Researcher: A helical arginine on the target, a head-to-tail connector protein, meets three acidic side chains from the starting antibody Fv.

The target sequence is: MPEGIIAEVDEGFATIDFVDRSLRGPGLAKLIEIGGGESIDTLTRSGPRRQYRVPEGNAREAGLLDDPADAAPAPEPVVLPEGEPNEDWKFDQLKAYAADHDVDTDGMRSKAEVLAAIQGAGDPS

The starting Fv is: VH: QVQLVQSGAEVKKPGSSVKVSCKASGGDFDINEYSWVRQAPGQGLEYLGEVLPLLGLTNYNKKFKGRVTITADKSTSTAYMELSSLRSEDTAVYYCARNNNYDYKNATYLEYWGQGTMVTVSS VL: DVVMTQSPLSLPVTLGQPASISCRSSQSLLFGDGLNFLNWFQQRPGQSPRRLIYKASNRSSGVPDRFSGSGSGTDFTLKISRVEAEDVGVYYCMQDFYDLLTFGQGTKLEIK

Predicted complex (target, then binder):
Amino acid sequence: MPEGIIAEVDEGFATIDFVDRSLRGPGLAKLIEIGGGESIDTLTRSGPRRQYRVPEGNAREAGLLDDPADAAPAPEPVVLPEGEPNEDWKFDQLKAYAADHDVDTDGMRSKAEVLAAIQGAGDPS
Amino acid sequence: QVQLVQSGAEVKKPGSSVKVSCKASGGDFDINEYSWVRQAPGQGLEYLGEVLPLLGLTNYNKKFKGRVTITADKSTSTAYMELSSLRSEDTAVYYCARNNNYDYKNATYLEYWGQGTMVTVSS
Amino acid sequence: DVVMTQSPLSLPVTLGQPASISCRSSQSLLFGDGLNFLNWFQQRPGQSPRRLIYKASNRSSGVPDRFSGSGSGTDFTLKISRVEAEDVGVYYCMQDFYDLLTFGQGTKLEIK
Repeated sequence: MPEGIIAEVDEGFATIDFVDRSLRGPGLAKLIEIGGGESIDTLTRSGPRRQYRVPEGNAREAGLLDDPADAAPAPEPVVLPEGEPNEDWKFDQLKAYAADHDVDTDGMRSKAEVLAAIQGAGDPS
Repeated sequence: QVQLVQSGAEVKKPGSSVKVSCKASGGDFDINEYSWVRQAPGQGLEYLGEVLPLLGLTNYNKKFKGRVTITADKSTSTAYMELSSLRSEDTAVYYCARNNNYDYKNATYLEYWGQGTMVTVSS
Repeated sequence: DVVMTQSPLSLPVTLGQPASISCRSSQSLLFGDGLNFLNWFQQRPGQSPRRLIYKASNRSSGVPDRFSGSGSGTDFTLKISRVEAEDVGVYYCMQDFYDLLTFGQGTKLEIK
């Protein structure tokens, strides 16, 4: 799937966030082709963007989810680089480091946010 | 190939309404988002809102307190912006703009712009 | 609302010289490992705006390579390596990370 989409699956439904707004029209068109307009629930809760809740199978057929074979099954642990966290680390590496050090990064969507949280936590003795 | 052609200039009195049209050609009307942006004389750009014709989904800048209504007519491939309870401060050029969705790699926002429609509000 | 602040607001430049325009956002525009939802527009006198740069650093089709964008998070820069007469106009940054699109105030580029 194109970079710029967040899809989270829970209890047989996918919640789609078109972070890149130019992908929204084509993505919704595909979902309508698959399941009709009534299959799409628009979520206008607080947050930067509206989200769309659809059946998981519809989102998968539309190509908005990773293929189960491509979606990593509970993959091997993220291997962290040597040294201290910095801007060269990957996003998932920074989140893994935060988790190992009891830094809460839920809802953070950029490396800068996660890195700042790690650095701001200091020594949580 | 994509063209957005807007309706002509209008002169309106305070308290009235204006409805500007934006006729699209050269692409799939229904799946593209049509945004409205205005520019007061000598001023910068200000977003009003948008519509996705496929689902009739709209988004509005709350600054306008419900005075803006954006619609789309799929049968004519035309988007509309209506601004009610006009004030002199609403004097501006009103632009429609569209995203580009031909290619995920090049899918981008506000790529195509109409020629603009001057709306003058004077007593 | 995300506030976009440009500097300078007026930029007189000699033909052939470089130009640089700064844009700062009140919120981070960075998603994941490198997507920044920041755009640059050019508006020549009497014309509609034209998108120059999208996702912080990608040139739109037909935009000369003397235009480049850089930056991440909250700080972004548009550079023109050698200003030409046709570059006269107003330049705007705009964020499309949030549903409410917001523009910078504009930077007027003029030839000295």

How should I read comparisons between its variants?

Modeller: Every structure is computed, and each effect on binding is inferred from the modelled interface rather than measured. That arginine is target Arg24. HC and LC mark the antibody's heavy and light chains, each numbered sequentially. The baseline is the best design so far, from which each variant is made and against which it is compared.

Researcher: HC Leu55 rests against target Leu28 and Ile32, and HC Ala107 makes a backbone hydrogen bond to target Ser22. What do HC p.Leu55Met and HC p.Ala107Pro do?

Modeller: Together they are predicted to improve binding, and both enter the baseline. The methionine keeps the old contacts and also reaches target Ile40, while the proline retains the hydrogen bond. A longer, flexible side chain may fill this hydrophobic patch better, and proline may stiffen CDR-H3, but their contributions cannot be separated.

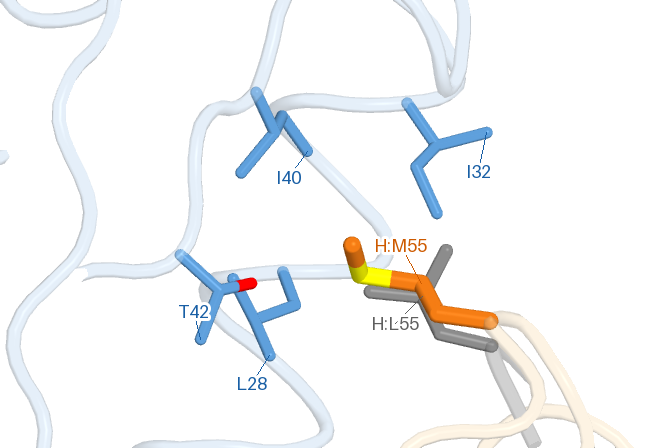
HC p.Leu55Met is shown with the old side chain in gray, the new one in orange, and target Leu28, Ile32, Ile40 and Thr42 in blue. In every panel, a dashed line is a polar contact in that particular model; a bond that most other predictions lack is treated as absent in the text.

Researcher: LC Phe97 lies against target Val19, and its backbone hydrogen-bonds to target Arg49. What about LC p.Phe97Tyr?

Modeller: Predicted affinity increases, so the tyrosine is carried forward. It adds a hydroxyl to the ring but makes the same contacts, which leaves the gain unexplained.

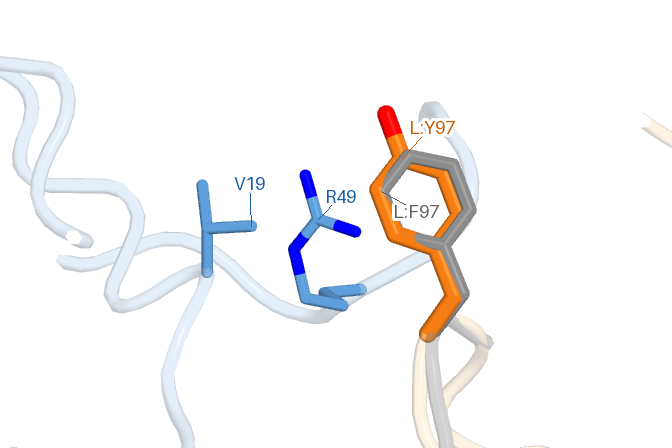
LC p.Phe97Tyr appears beside target Val19 and Arg49, with the old binder laid onto the new pose.

Researcher: That tyrosine contacts target Val19 and Arg49, while HC Pro107 now only grazes target Asp20 and Ser22. How does HC p.Pro107Ile with LC p.Tyr97Val fare?

Modeller: This variant is predicted to bind much more weakly, and the baseline stands. The isoleucine meets target Leu23, while the valine keeps the backbone bond but loses target Val19. Elsewhere, HC Ile31 gains target Gly25 and HC Met55 loses target Ile40. Valine is probably too short to replace the ring, and removing proline may loosen its loop. Either or both could be responsible.

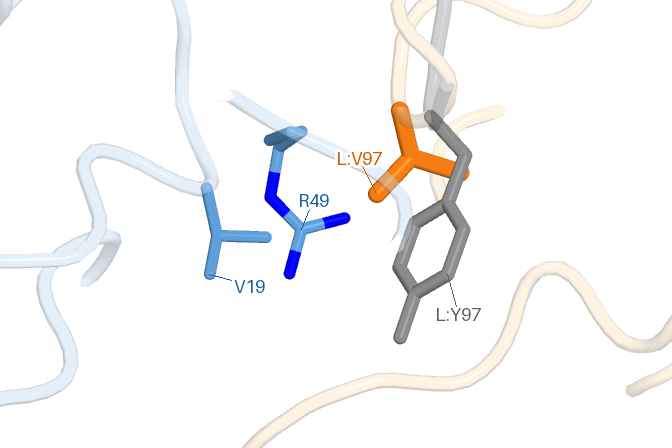
LC p.Tyr97Val is shown with target Val19 and Arg49.

Researcher: HC Tyr109 presses against target Arg21, which LC Leu101 just brushes. What follows from HC p.Tyr109Phe and LC p.Leu101Asp?

Modeller: Predicted affinity is lower, so neither is kept. The aspartate forms a salt bridge with target Arg21, but the phenylalanine only skims target Ser22. LC Asp99 also loses its backbone bond to target Arg21 and its salt bridge with target Arg24. The new charge pair may not repay the disturbance to the existing polar network, though neither change can be blamed alone.

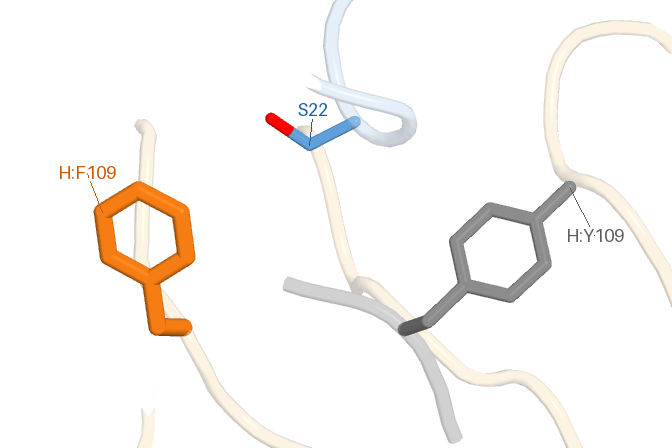
HC p.Tyr109Phe appears near target Ser22, with the old binder superimposed on the new pose.

Researcher: HC Leu110 has no consistent target contact, and LC Leu35 touches target Glu3. What about HC p.Leu110Glu with LC p.Leu35Met?

Modeller: The variant is predicted to bind more tightly and becomes the baseline. The methionine sits against target Gly4, while the glutamate finds no lasting partner on the target. In CDR-H3, HC Asn101 gains a hydrogen bond to target Ser22, and HC Tyr104 picks up target Pro2 and Ile5. The benefit may therefore come indirectly from a better seated loop, and the credit belongs to the pair.

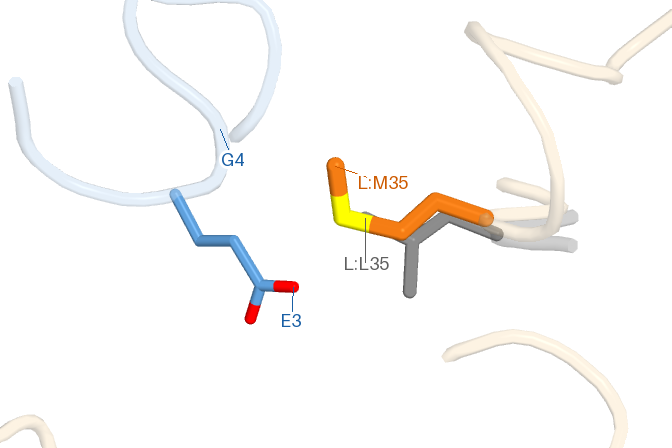
LC p.Leu35Met is shown with target Glu3 and Gly4.

Researcher: HC Leu54 covers target Leu28, Ala29 and Ile32, while HC Gly56 makes no stable contact. How do HC p.Leu54Ile and HC p.Gly56Asp compare?

Modeller: Predicted affinity is about the same, and the baseline stays. The isoleucine holds target Ala29 and Ile32 but not Leu28, the aspartate engages nothing steadily, and LC Lys55 adds packing against target Asp20. This helix face seems to accept either hydrophobic shape.

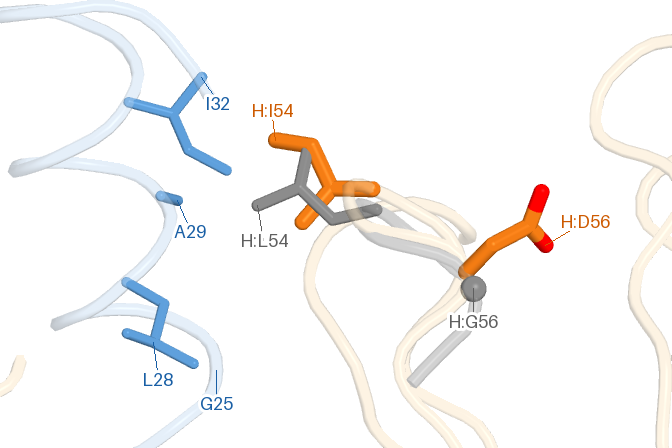
HC p.Leu54Ile and HC p.Gly56Asp are shown with target Gly25, Leu28, Ala29 and Ile32.

Researcher: HC Leu57 leans on target Tyr52. LC Asp99 forms a salt bridge with target Arg24, touches target Arg49, and hydrogen-bonds to the backbones of target Pro48 and Arg50. What do HC p.Leu57Ile and LC p.Asp99Glu do?

Modeller: They leave predicted binding essentially unchanged and are not adopted. The isoleucine leaves target Tyr52 and scarcely reaches target Arg50. The glutamate keeps the salt bridge and both hydrogen bonds, shifts its packing to target Arg50, and adds a backbone bond to target Arg21. LC Lys55 again settles against target Asp20. Keeping the negative charge may matter more than side-chain length, or gains and losses may cancel.

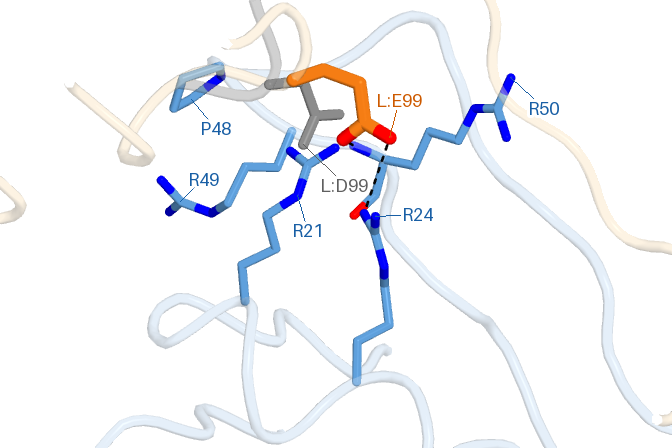
LC p.Asp99Glu appears among target Arg21, Arg24, Pro48, Arg49 and Arg50.

Researcher: LC Leu30 touches target Ser110 in the starting design but has no persistent contact in the baseline. What about LC p.Leu30Gln?

Modeller: Predicted affinity hardly moves, so leucine remains. Glutamine has no steady partner either, which probably explains the tolerance. The extra packing between LC Lys55 and target Asp20 appears here too.

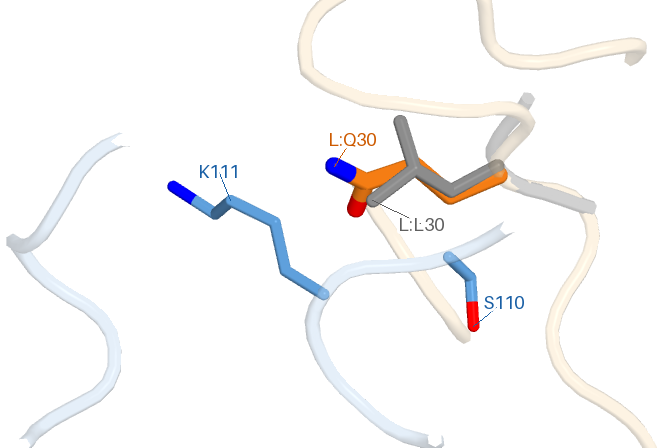
LC p.Leu30Gln is shown with target Ser110 and Lys111, with the old binder overlaid on the new pose.

Researcher: HC Tyr104 nestles among target Pro2, Ile5, Leu23, Pro26, Gly27, Kry30 and Leu64, and hydrogen-bonds to the backbone of target Ala62. How does HC p.Tyr104Leu fare?

Modeller: It is predicted to bind about as tightly, and tyrosine stays. Leucine retains only target Leu23, Pro26, Gly27 and Lys30. Meanwhile, HC Asn101 gains packing on target Ser22 and a bond to its backbone, LC Phe31 gains target Gly4, and LC Tyr97 loses a baseline contact with target Pro48. Partial hydrophobic coverage may suffice, perhaps helped by these adjustments.

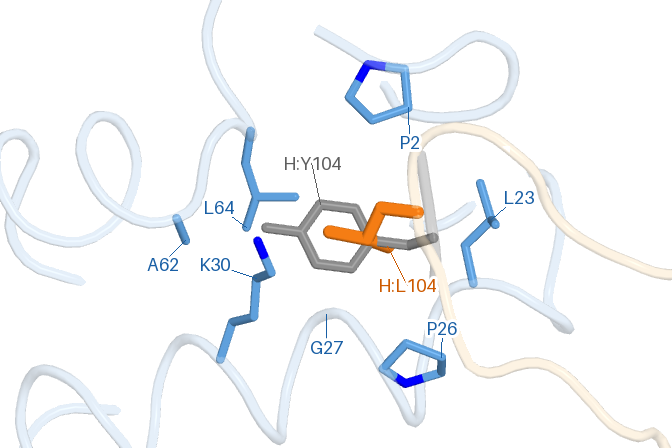
HC p.Tyr104Leu is shown with target Pro2, Leu23, Pro26, Gly27, Lys30, Ala62 and Leu64.

Researcher: HC Asn101 hydrogen-bonds to target Ser22 and touches target Leu23, while HC Gly56 still lacks a regular partner. What comes of HC p.Gly56Asp with HC p.Asn101Ser?

Modeller: There is no clear shift in predicted affinity, and neither is retained. The aspartate remains unengaged, the shorter serine only grazes target Ser22, Leu23 and Pro26, and LC Met35 loses target Gly4. The asparagine's hydrogen bond seems dispensable, possibly because water can replace it.

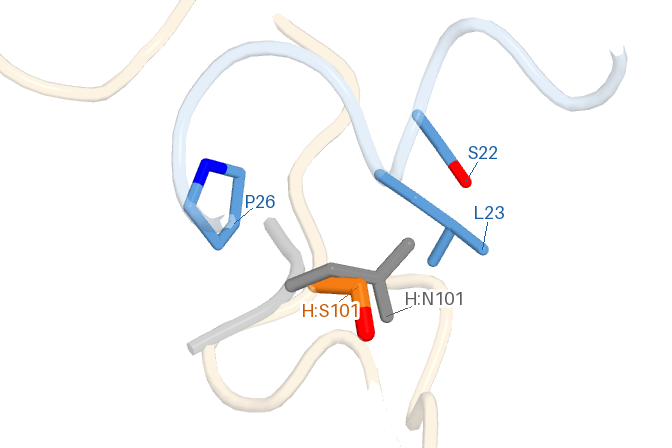
HC p.Asn101Ser appears beside target Ser22, Leu23 and Pro26.

Researcher: LC Tyr98 rests on target Pro48. What does LC p.Tyr98Phe do?

Modeller: Predicted binding is comparable, so the baseline holds. Phenylalanine keeps that contact, although HC Leu57 loses target Tyr52. The ring probably supplies the packing against proline with little help from the hydroxyl.

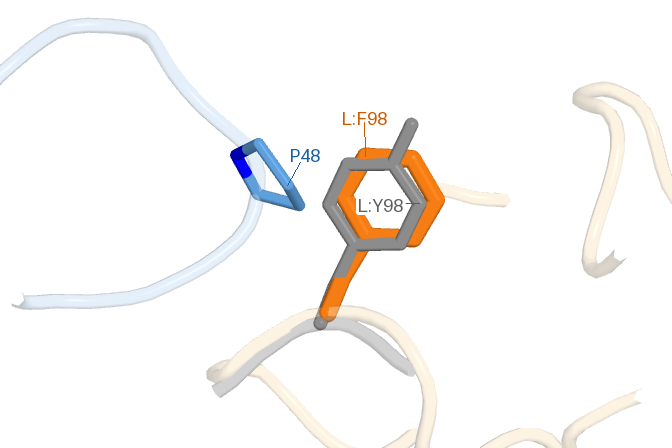
LC p.Tyr98Phe is shown with target Pro48, with the old binder placed onto the new pose.

Researcher: HC Ser35 makes only glancing contact with target Arg21. What about HC p.Ser35Gly?

Modeller: Predicted affinity stays roughly level, and serine is kept. Glycine has no consistent target contact, HC Asn101 gains a bond to the backbone of target Ser22, and HC Leu57 loses target Tyr52. So marginal a contact from serine probably contributes little.

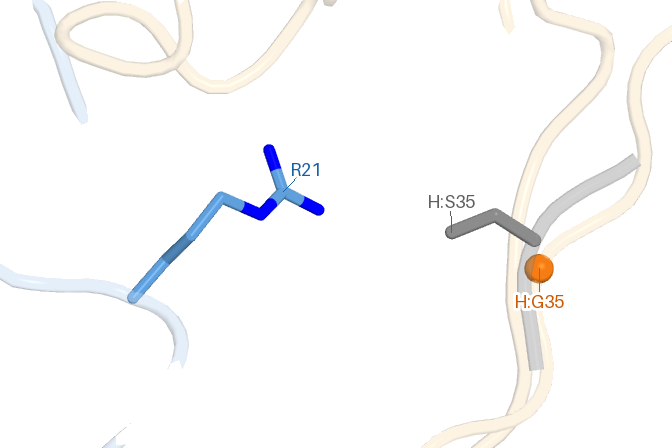
HC p.Ser35Gly appears near target Arg21.

Researcher: HC Tyr104 has its broad contacts and its bond to target Ala62, and LC Asp96 lies against target Arg21. How do HC p.Tyr104Trp and LC p.Asp96Asn fare?

Modeller: The pair is predicted to have little effect on binding and is not carried forward. Tryptophan covers the same residues, but touches target Ala62 without the hydrogen bond. Asparagine still meets target Arg21. The aspartate has no salt bridge there to lose, which may be why removing its charge is tolerated.

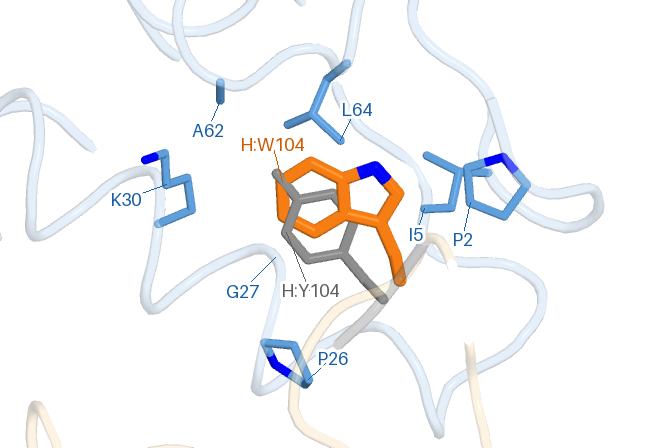
HC p.Tyr104Trp is shown with target Pro2, Ile5, Pro26, Gly27, Lys30, Ala62 and Leu64.

Researcher: With HC Tyr104 spanning that same patch, what does HC p.Tyr104Met do?

Modeller: Predicted affinity is much the same, leaving tyrosine in place. Methionine contacts just target Leu23, Gly27 and Leu64, while LC Phe31 gains target Gly4. Alongside leucine and tryptophan, this suggests that the patch accepts various sizeable hydrophobic side chains without needing a ring or hydroxyl.

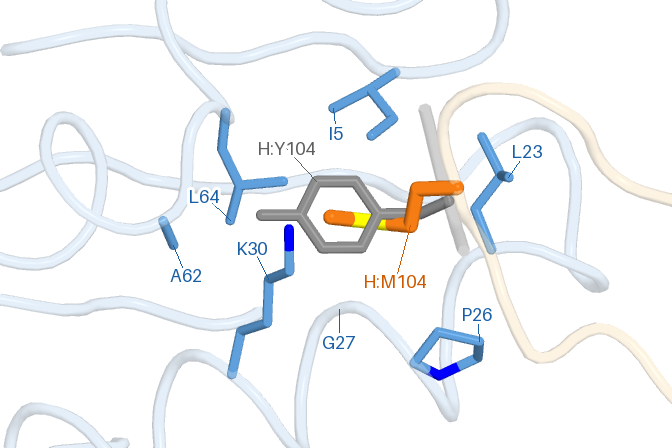
HC p.Tyr104Met appears with target Ile5, Leu23, Pro26, Gly27, Lys30, Ala62 and Leu64.

Researcher: Which design is best overall?

Modeller: It combines HC p.Leu55Met, p.Ala107Pro and p.Leu110Glu with LC p.Leu35Met and p.Phe97Tyr. Its predicted affinity is far higher than the starting design's, and its interface is modelled with confidence.

Its sequence is: VH: QVQLVQSGAEVKKPGSSVKVSCKASGGDFDINEYSWVRQAPGQGLEYLGEVLPLMGLTNYNKKFKGRVTITADKSTSTAYMELSSLRSEDTAVYYCARNNNYDYKNPTYEEYWGQGTMVTVSS VL: DVVMTQSPLSLPVTLGQPASISCRSSQSLLFGDGMNFLNWFQQRPGQSPRRLIYKASNRSSGVPDRFSGSGSGTDFTLKISRVEAEDVGVYYCMQDYYDLLTFGQGTKLEIK

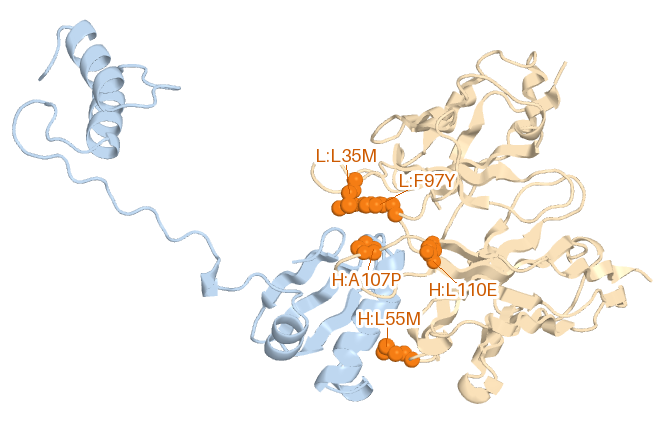
The whole final complex shows the target in pale blue and the binder in pale orange, with side chains that differ from the start as orange spheres.

Researcher: What does this target want from a binder?

Modeller: The predictions favor complementary charges flanked by hydrophobic packing. HC Glu33, HC Glu50 and LC Asp99 pair with target Arg24, HC Glu50 also with target Arg21, and LC Lys55 with target Asp20. Of these antibody positions, only LC 99 is varied, and it appears to accept either acid.

They also favor aliphatic side chains at HC 54 and 55 against the target helix around Ile32, with methionine reaching target Ile40. A sizeable hydrophobic residue suits HC 104, and aromatic rings suit LC 97 and 98 near target Pro48, preferably tyrosine at LC 97. HC Met55 with HC Pro107, and HC Glu110 with LC Met35, are supported only as pairs.

The predictions argue against shrinking LC 97 to valine while replacing HC Pro107 with isoleucine, and against placing aspartate at LC 101 while removing the hydroxyl of HC Tyr109. Both variants gain a contact but lose others, and predicted affinity decreases.